# Fitting a nanobody to a charged helical surface

How do you grip a patch of hydrocarbon surrounded by charges? Burying nonpolar side chains is favorable, but a charged group stripped of its water needs a new partner. That is the problem posed by our site, a surface of helices and a loop on a bacterial CinA C-terminal domain-containing protein.

The target sequence: MADRVIRNLAERLGAAFSGAKITLAVAESCTGGSLCAAITEIPGSSVYFLGGVVAYHNEVKTRELGVPEELIRSVGAVSEPAAIALADGVRRRFGADAGVGVTGIAGPGGGSPEKPVGTVCLGISADGVRHSGRRKFSGDRESVRGQAVAWALTELLLRVRAVGGETK

The starting nanobody: EVQLVESGGGLVQPGRSLTLSCAASGFTSDGDFDGWYRQAPGKQRELVAAIWYGNTFYADSVKGRFTISRDNAKNSIYLQMNSLRPEDTALYYCARLPILYTSWRSLVWGQGTQVTVSS

Predicted structure:
């Protein structure tokens, strides 16, 4: 069931991307396809949304999206650099104007002291501009994934408005 | 097949700048992962900076001071090191993970160039 907040964000995203005539591709790991699902829940999303990849295993991140395996070995798959690499990789693969990458630890296991359960990194790549962030979300696996989706939609919306308004 | 040769190391005073160069031979691609690593005495080798497809990575200890770049026409990788500190003293290595190899292939390493920052 789509969250009311997530649906509202996805509607606003579609209006912004379609209005700016900017296309989007999505790379997901911990969210398992939920970000793509949220986007496509909104009729007409094919105007701007080109597609996505669920790059769950690290080998898929490398093979399908060109994330360097040395980067993953050095800083981990749950990291801002890896999220940027996912975003840039999916953007290149689909020929989109913008790409977004989401990677994290939804739980209940898989955390560490440095990267506890609920750690999510986000990357956004568009024509020479990169943005990344890291958050720790509370709650169970479903809640962490839902918060990650809402965060990705929010950051994308903020970035498309910045591109429309100005200097990179 | 790929060979990497570093140059540009030396002894410098704190606050000064150096540029390291890495000449690569053999096939090259914009998607190759090119990195600079360093190893101080008694420490593990660490990734300092990397470049692939125009994306860059920098270790927190060097952000804002070091810049990696790549010149595909010369098949060369550079590390501009500004505002050098004594803790930057290390043997610096250029390394490449060629994009055309599978994920189980190892980095190709240069022989290293010494940077010593001392008053």
């Amino acid at each position: 069931m789509a969250d009311r907040v997530i649906r509202n964000l996805a509607e606003r995203l579609g209006a912004a991307f379609s209005g700016a005539k900017i296309t989007l591709a999505v790379a997901e790991s911990c969210t398992g396809g939920s970000l793509c699902a949220a986007i496509t829940e909104i009729p007409g999303s094919s105007v701007y949304f080109l597609g996505g990849v669920v790059a769950y295993h690290n080998e898929v991140k490398t093979r399908e999206l060109g994330v360097p395996e040395e980067l993953i070995r050095s800083v981990g798959a749950v990291s801002e650099p890896a999220a940027i690499a996912l975003a840039d990789g999916v953007r290149r693969r689909f020929g989109a104007d913008a790409g977004v990458g989401v990677t994290g630890i939804a739980g209940p296991g898989g955390g560490s002291p440095e990267k506890p359960v609920g750690t999510v990194c986000l990357g956004i790549s568009a024509d020479g501009v990169r943005h990344s962030g890291r958050r720790k979300f509370s709650g169970d696996r479903e809640s962490v994934r839902g918060q990650a989706v809402a965060w990705a939609l929010t950051e994308l919306l903020l970035r498309v408005r910045a591109v429309g308004g100005e200097t990179k | 097949e790929v060979q990497l040769v570093e140059s540009g190391g030396g002894l410098v005073q704190p606050g000064r700048s150096l540029t390291l160069s890495c000449a690569a031979s053999g096939f090259t691609s914009d998607g190759d992962f090119d990195g600079w690593y360093r190893q101080a005495p008694g420490k593990q080798r660490e990734l300092v900076a990397a470049i692939w497809y125009g994306n860059t990575f920098y270790a927190d200890s060097v952000k804002g001071r070091f810049t990696i770049s790549r010149d595909n026409a010369k098949n060369s990788i550079y590390l501009q090191m500004n505002s050098l500190r004594p803790e930057d003293t290390a043997l610096y290595y250029c390394a490449r993970l060629p994009i055309l190899y599978t994920s189980w292939r190892s980095l190709v390493w240069g022989q290293g160039t010494q940077v010593t920052v001392s008053s």

All structures and outcomes here are model predictions, untested by experiment. Residues are numbered sequentially along each chain, not by an antibody scheme. We compare each design with its parent, the best design so far.

## 1. Y53K + F57D

After Y53K + F57D, predicted affinity is much lower. In the parent's CDR2 loop, Tyr53 rests against the target's Arg92, and Phe57 covers the target's Leu71, Val75 and Pro81. The variant cannot be placed reliably. Lysine near arginine and a carboxylate on hydrocarbon are both plausible penalties. We keep the starting design.

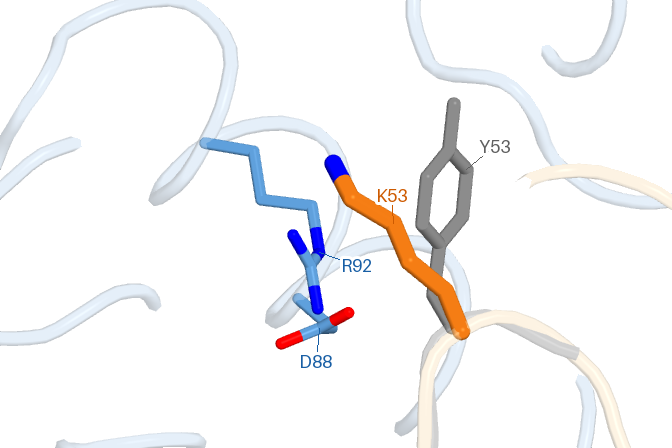
Y53K laid onto the parent's pose, with the old side chain gray, the new one orange, and target residues Asp88 and Arg92 blue. These views use one predicted model apiece and draw its polar contacts as dashes; the text goes by what most predictions agree on, which may be fewer bonds.

## 2. F57Y + Y101L

The binder bearing F57Y + Y101L is predicted to outperform the parent. Its Tyr57 keeps an aromatic ring on the same nonpolar patch. In CDR3, Tyr101 has no lasting contact, while Leu101 grazes the target's Arg63; the binder's Trp104 also meets the target's Glu69. These modest differences do not clearly explain the gain. Both replacements carry forward.

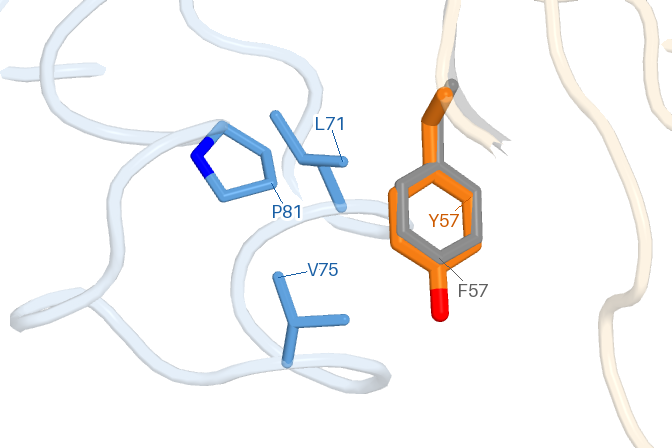
F57Y beside the target's Leu71, Val75 and Pro81.

## 3. N55T + L101V

The N55T + L101V variant is modelled as a weaker binder than the parent. The binder's Asn55 hydrogen-bonds to the target's Asp88 and Arg130, whereas threonine reaches only the aspartate. Valine loses leucine's light touch, and the binder's Tyr53 backbone also releases that arginine. A thinner polar network may be the cost, and the parent stays.

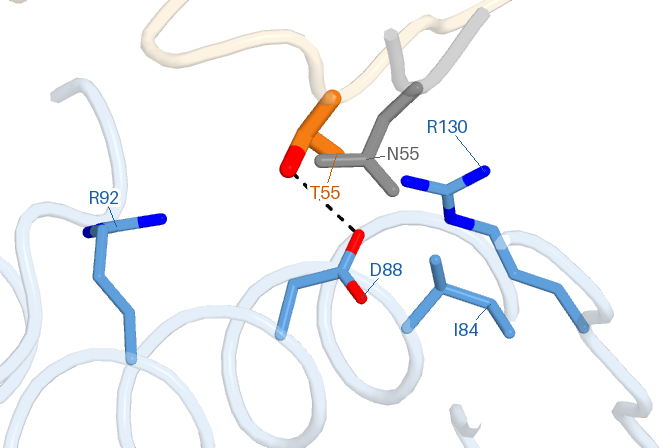
N55T among the target's Ile84, Asp88, Arg92 and Arg130.

## 4. W52F + G54Y

The W52F + G54Y variant shows far poorer predicted binding. The parent's Trp52 spans the target's Pro68, Leu71 and Ala85, and its Gly54 just brushes the target's Arg130. No dependable complex emerges for the variant. The smaller ring may cover too little, or tyrosine may crowd the turn. We keep neither.

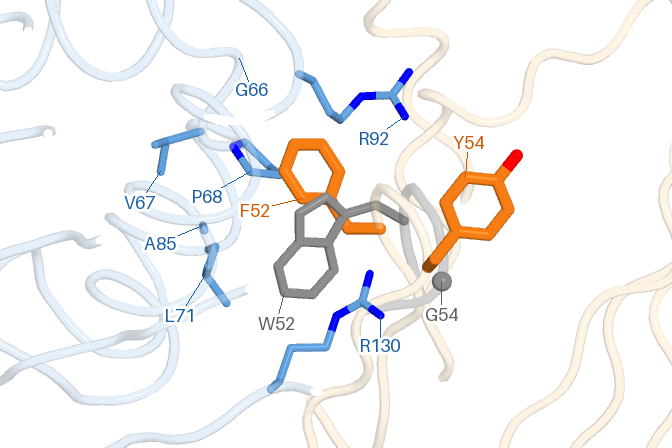
W52F + G54Y overlaid on the parent's pose, near the target's Pro68, Leu71, Ala85 and Arg130.

## 5. G54D + N55S

After G54D + N55S, computed affinity is higher. Where glycine offers almost nothing, the binder's Asp54 forms salt bridges with the target's Arg91, Arg92 and Arg130, plus a backbone hydrogen bond to the last. The binder's Ser55 keeps the hydrogen bond to the target's Asp88 and trades Arg130 for Arg92. A carboxylate among arginines makes chemical sense, though we cannot divide the credit. This becomes the parent.

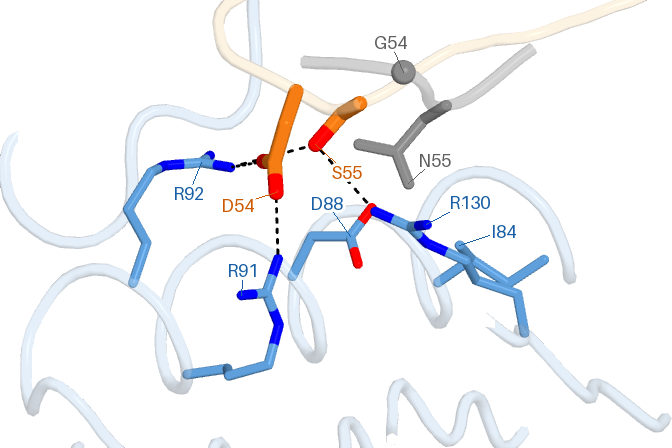
G54D + N55S with the target's Asp88, Arg91, Arg92 and Arg130.

## 6. F33D + R105N

The binder bearing F33D + R105N is predicted to fall far below the parent. The parent's Phe33, in CDR1, lies against the target's Pro68 and Glu70, while its Arg105, in CDR3, forms a salt bridge with the target's Glu69. The variant's placement is uncertain, but adding negative charge and removing positive charge beside glutamates probably hurts. We drop both.

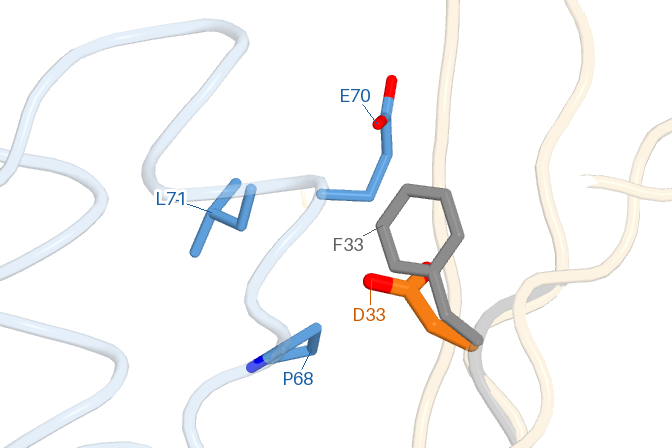
F33D superimposed on the parent's pose, by the target's Pro68, Glu70 and Leu71.

## 7. W52M + L97H

The W52M + L97H variant is expected to be a much weaker binder. The parent's Trp52 contacts the target's Pro68 and Leu71, and its Leu97, in CDR3, touches the target's Glu69. Without a trustworthy pose we can only infer: flexible methionine may substitute poorly for a broad ring, or histidine may fit badly. The parent stands.

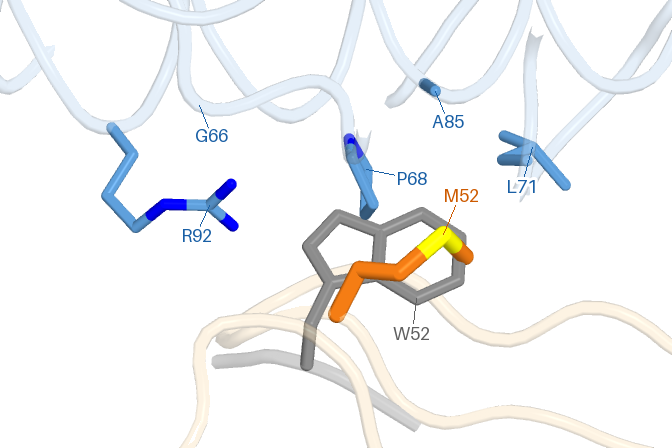
W52M laid onto the parent's pose, near the target's Pro68, Leu71 and Ala85.

## 8. L97G

The L97G variant shows far better predicted binding. Glycine gives up leucine's contact with the target's Glu69, and the nanobody shifts. Its framework residues Tyr37 and Leu47 now press against the target's Glu70 and Ser74, respectively, and its Ile99 reaches the target's Gly66. In exchange, the binder's Asp54 retains only its bridge to the target's Arg92.

Why would removing a side chain help? Perhaps less bulk, or a freer backbone, lets the surrounding surface settle closer. We carry L97G forward.

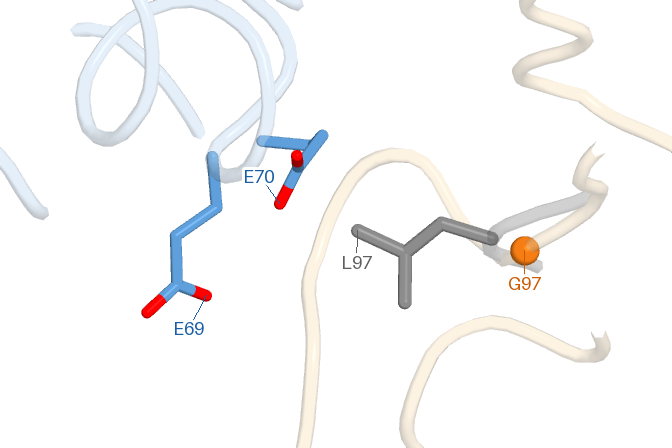
L97G beside the target's Glu69 and Glu70.

## 9. Y53Q + S55H

After Y53Q + S55H, modelled affinity is much lower. Glutamine loses tyrosine's contact with the target's Arg92, and histidine hydrogen-bonds to the target's Asp88 and Arg130, abandoning serine's bond to Arg92. The binder's Asp54 regains a bridge to that Arg130 but approaches the like-charged Asp88. Lost packing and repulsion may outweigh the new bonds, so we keep the parent.

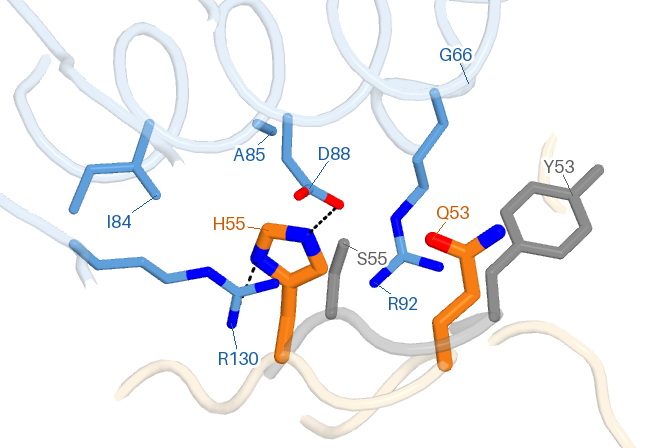
Y53Q + S55H with the target's Ile84, Asp88, Arg92 and Arg130.

## 10. F33L + D54G

The binder bearing F33L + D54G greatly underperforms the parent in the prediction. Leucine still touches the target's Pro68 and Glu70, but glycine forfeits the salt bridge to the target's Arg92. New hydrogen bonds from the binder's Trp52 and Tyr53 apparently cannot compensate. Either the missing charge or the missing ring could matter, and neither replacement is kept.

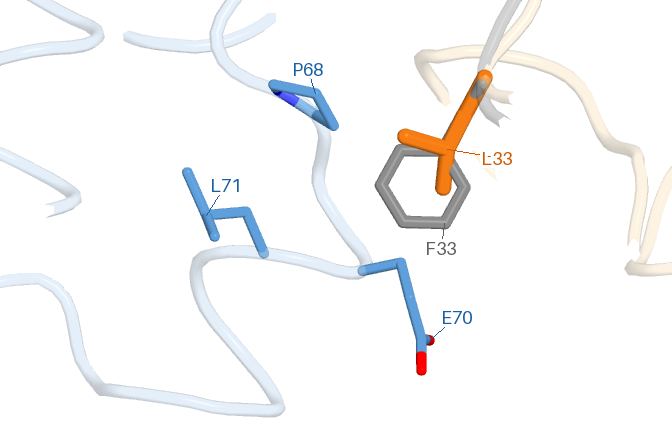
F33L against the target's Pro68, Glu70 and Leu71.

## 11. L101H

The L101H variant is about equal to the parent in predicted binding. In the shifted pose, the binder's Leu101 leans on the target's Glu69 and hydrogen-bonds to it through the binder backbone. Histidine preserves both interactions and adds contact with the target's Glu70, while the binder's Trp52 leaves the target's Ala85. Leucine stays.

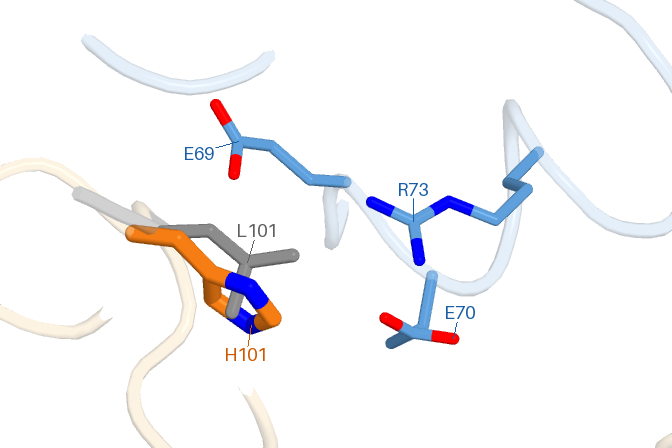
L101H near the target's Glu69, Glu70 and Arg73.

## 12. F33I + W52V

The F33I + W52V variant shows much poorer computed binding. In the parent, both aromatic rings contact the target's Pro68; with smaller, branched side chains, no convincing pose appears. Hydrophobicity alone seems insufficient, and we retain the rings.

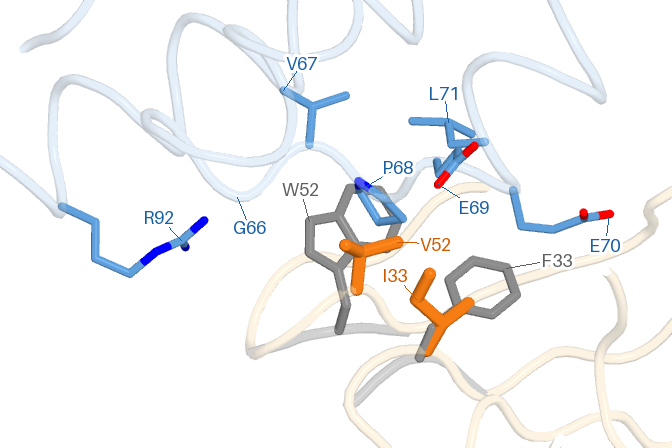
F33I + W52V overlaid on the parent's pose, around the target's Pro68, Glu70 and Leu71.

## 13. L101T

After L101T, predicted affinity is essentially unchanged. Threonine keeps the backbone hydrogen bond to the target's Glu69 and exchanges leucine's packing for another hydrogen bond to it. As with histidine, the backbone may matter more than the particular side chain. The parent remains.

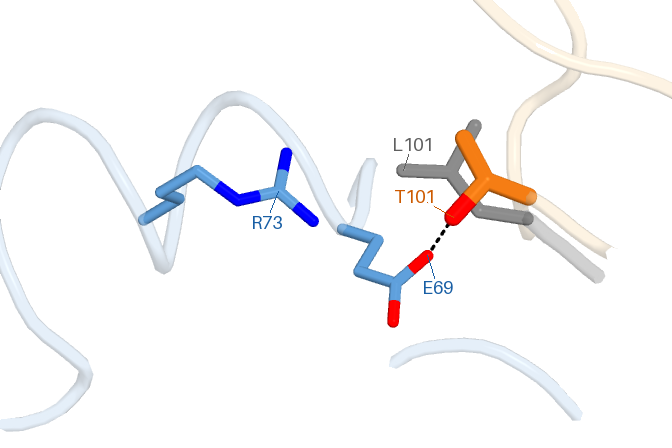
L101T beside the target's Glu69 and Arg73.

## 14. F33H + W52M

The binder bearing F33H + W52M is predicted to trail the parent by a wide margin. The parent's rings together cover the target's Pro68, Glu70, Leu71 and Ala85, while the variant has no well-defined placement. A small polar ring and a flexible chain probably cannot reproduce that surface. We set both aside.

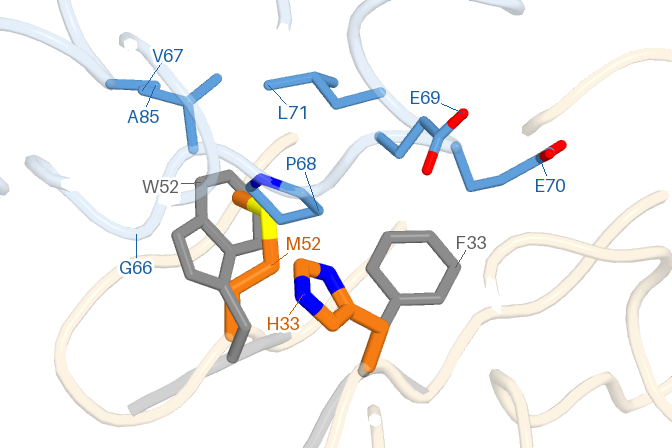
F33H + W52M superimposed on the parent's pose, with the target's Pro68, Glu70, Leu71 and Ala85.

## 15. S55N + L101G

The S55N + L101G variant is modelled as a far weaker binder. Asparagine keeps the bond to the target's Asp88 but switches from Arg92 to Arg130, and the binder's Asp54 again nears that aspartate. Glycine scarcely reaches the target's Glu69, and binder positions 99 and 101 both lose their backbone hydrogen bonds to it. Repulsion, a looser CDR3, or both could be responsible. We keep the parent.

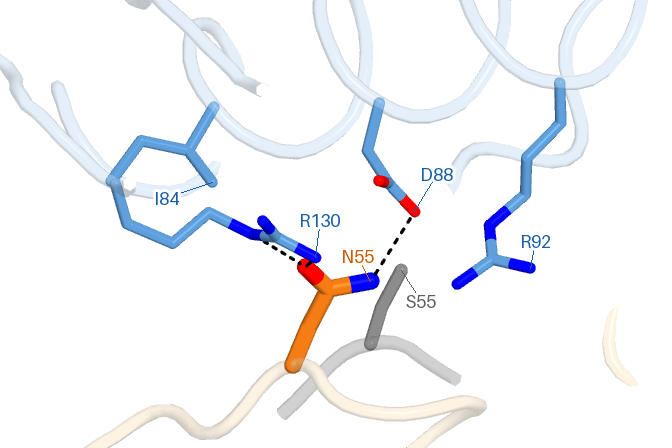
S55N among the target's Ile84, Asp88, Arg92 and Arg130.

## What this target wants from a binder

The best overall is design 8, combining G54D + N55S + F57Y + L97G + Y101L, with far better predicted binding than the start.

Its sequence: EVQLVESGGGLVQPGRSLTLSCAASGFTSDGDFDGWYRQAPGKQRELVAAIWYDSTYYADSVKGRFTISRDNAKNSIYLQMNSLRPEDTALYYCARGPILLTSWRSLVWGQGTQVTVSS

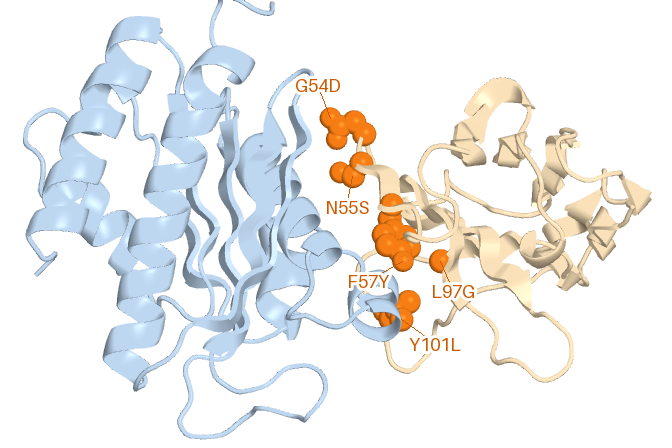
The final complex, with the target pale blue, the binder pale orange, and side chains that differ from the start as orange spheres.

The predictions favor an aromatic center: binder Phe33 and Trp52 around the target's Pro68, and binder Tyr57 over the target's Leu71, Val75 and Pro81. At the polar edge, they favor binder Tyr53, acidic Asp54 and small Ser55 converging on the target's Arg92, with the serine also bonding to the target's Asp88. These preferences come from paired replacements, so individual shares remain uncertain.

The clearest single preference is glycine at binder position 97. In the resulting pose, the nanobody's Tyr37, Leu47, Ile99, Leu100 and Leu107 all contact the target, and its CDR3 backbone holds the target's Glu69. Binder position 101 accepts leucine, histidine or threonine.

The predictions disfavor designs that shrink the central aromatics, put carboxylates against nonpolar or acidic surface, or give up those CDR3 backbone hydrogen bonds.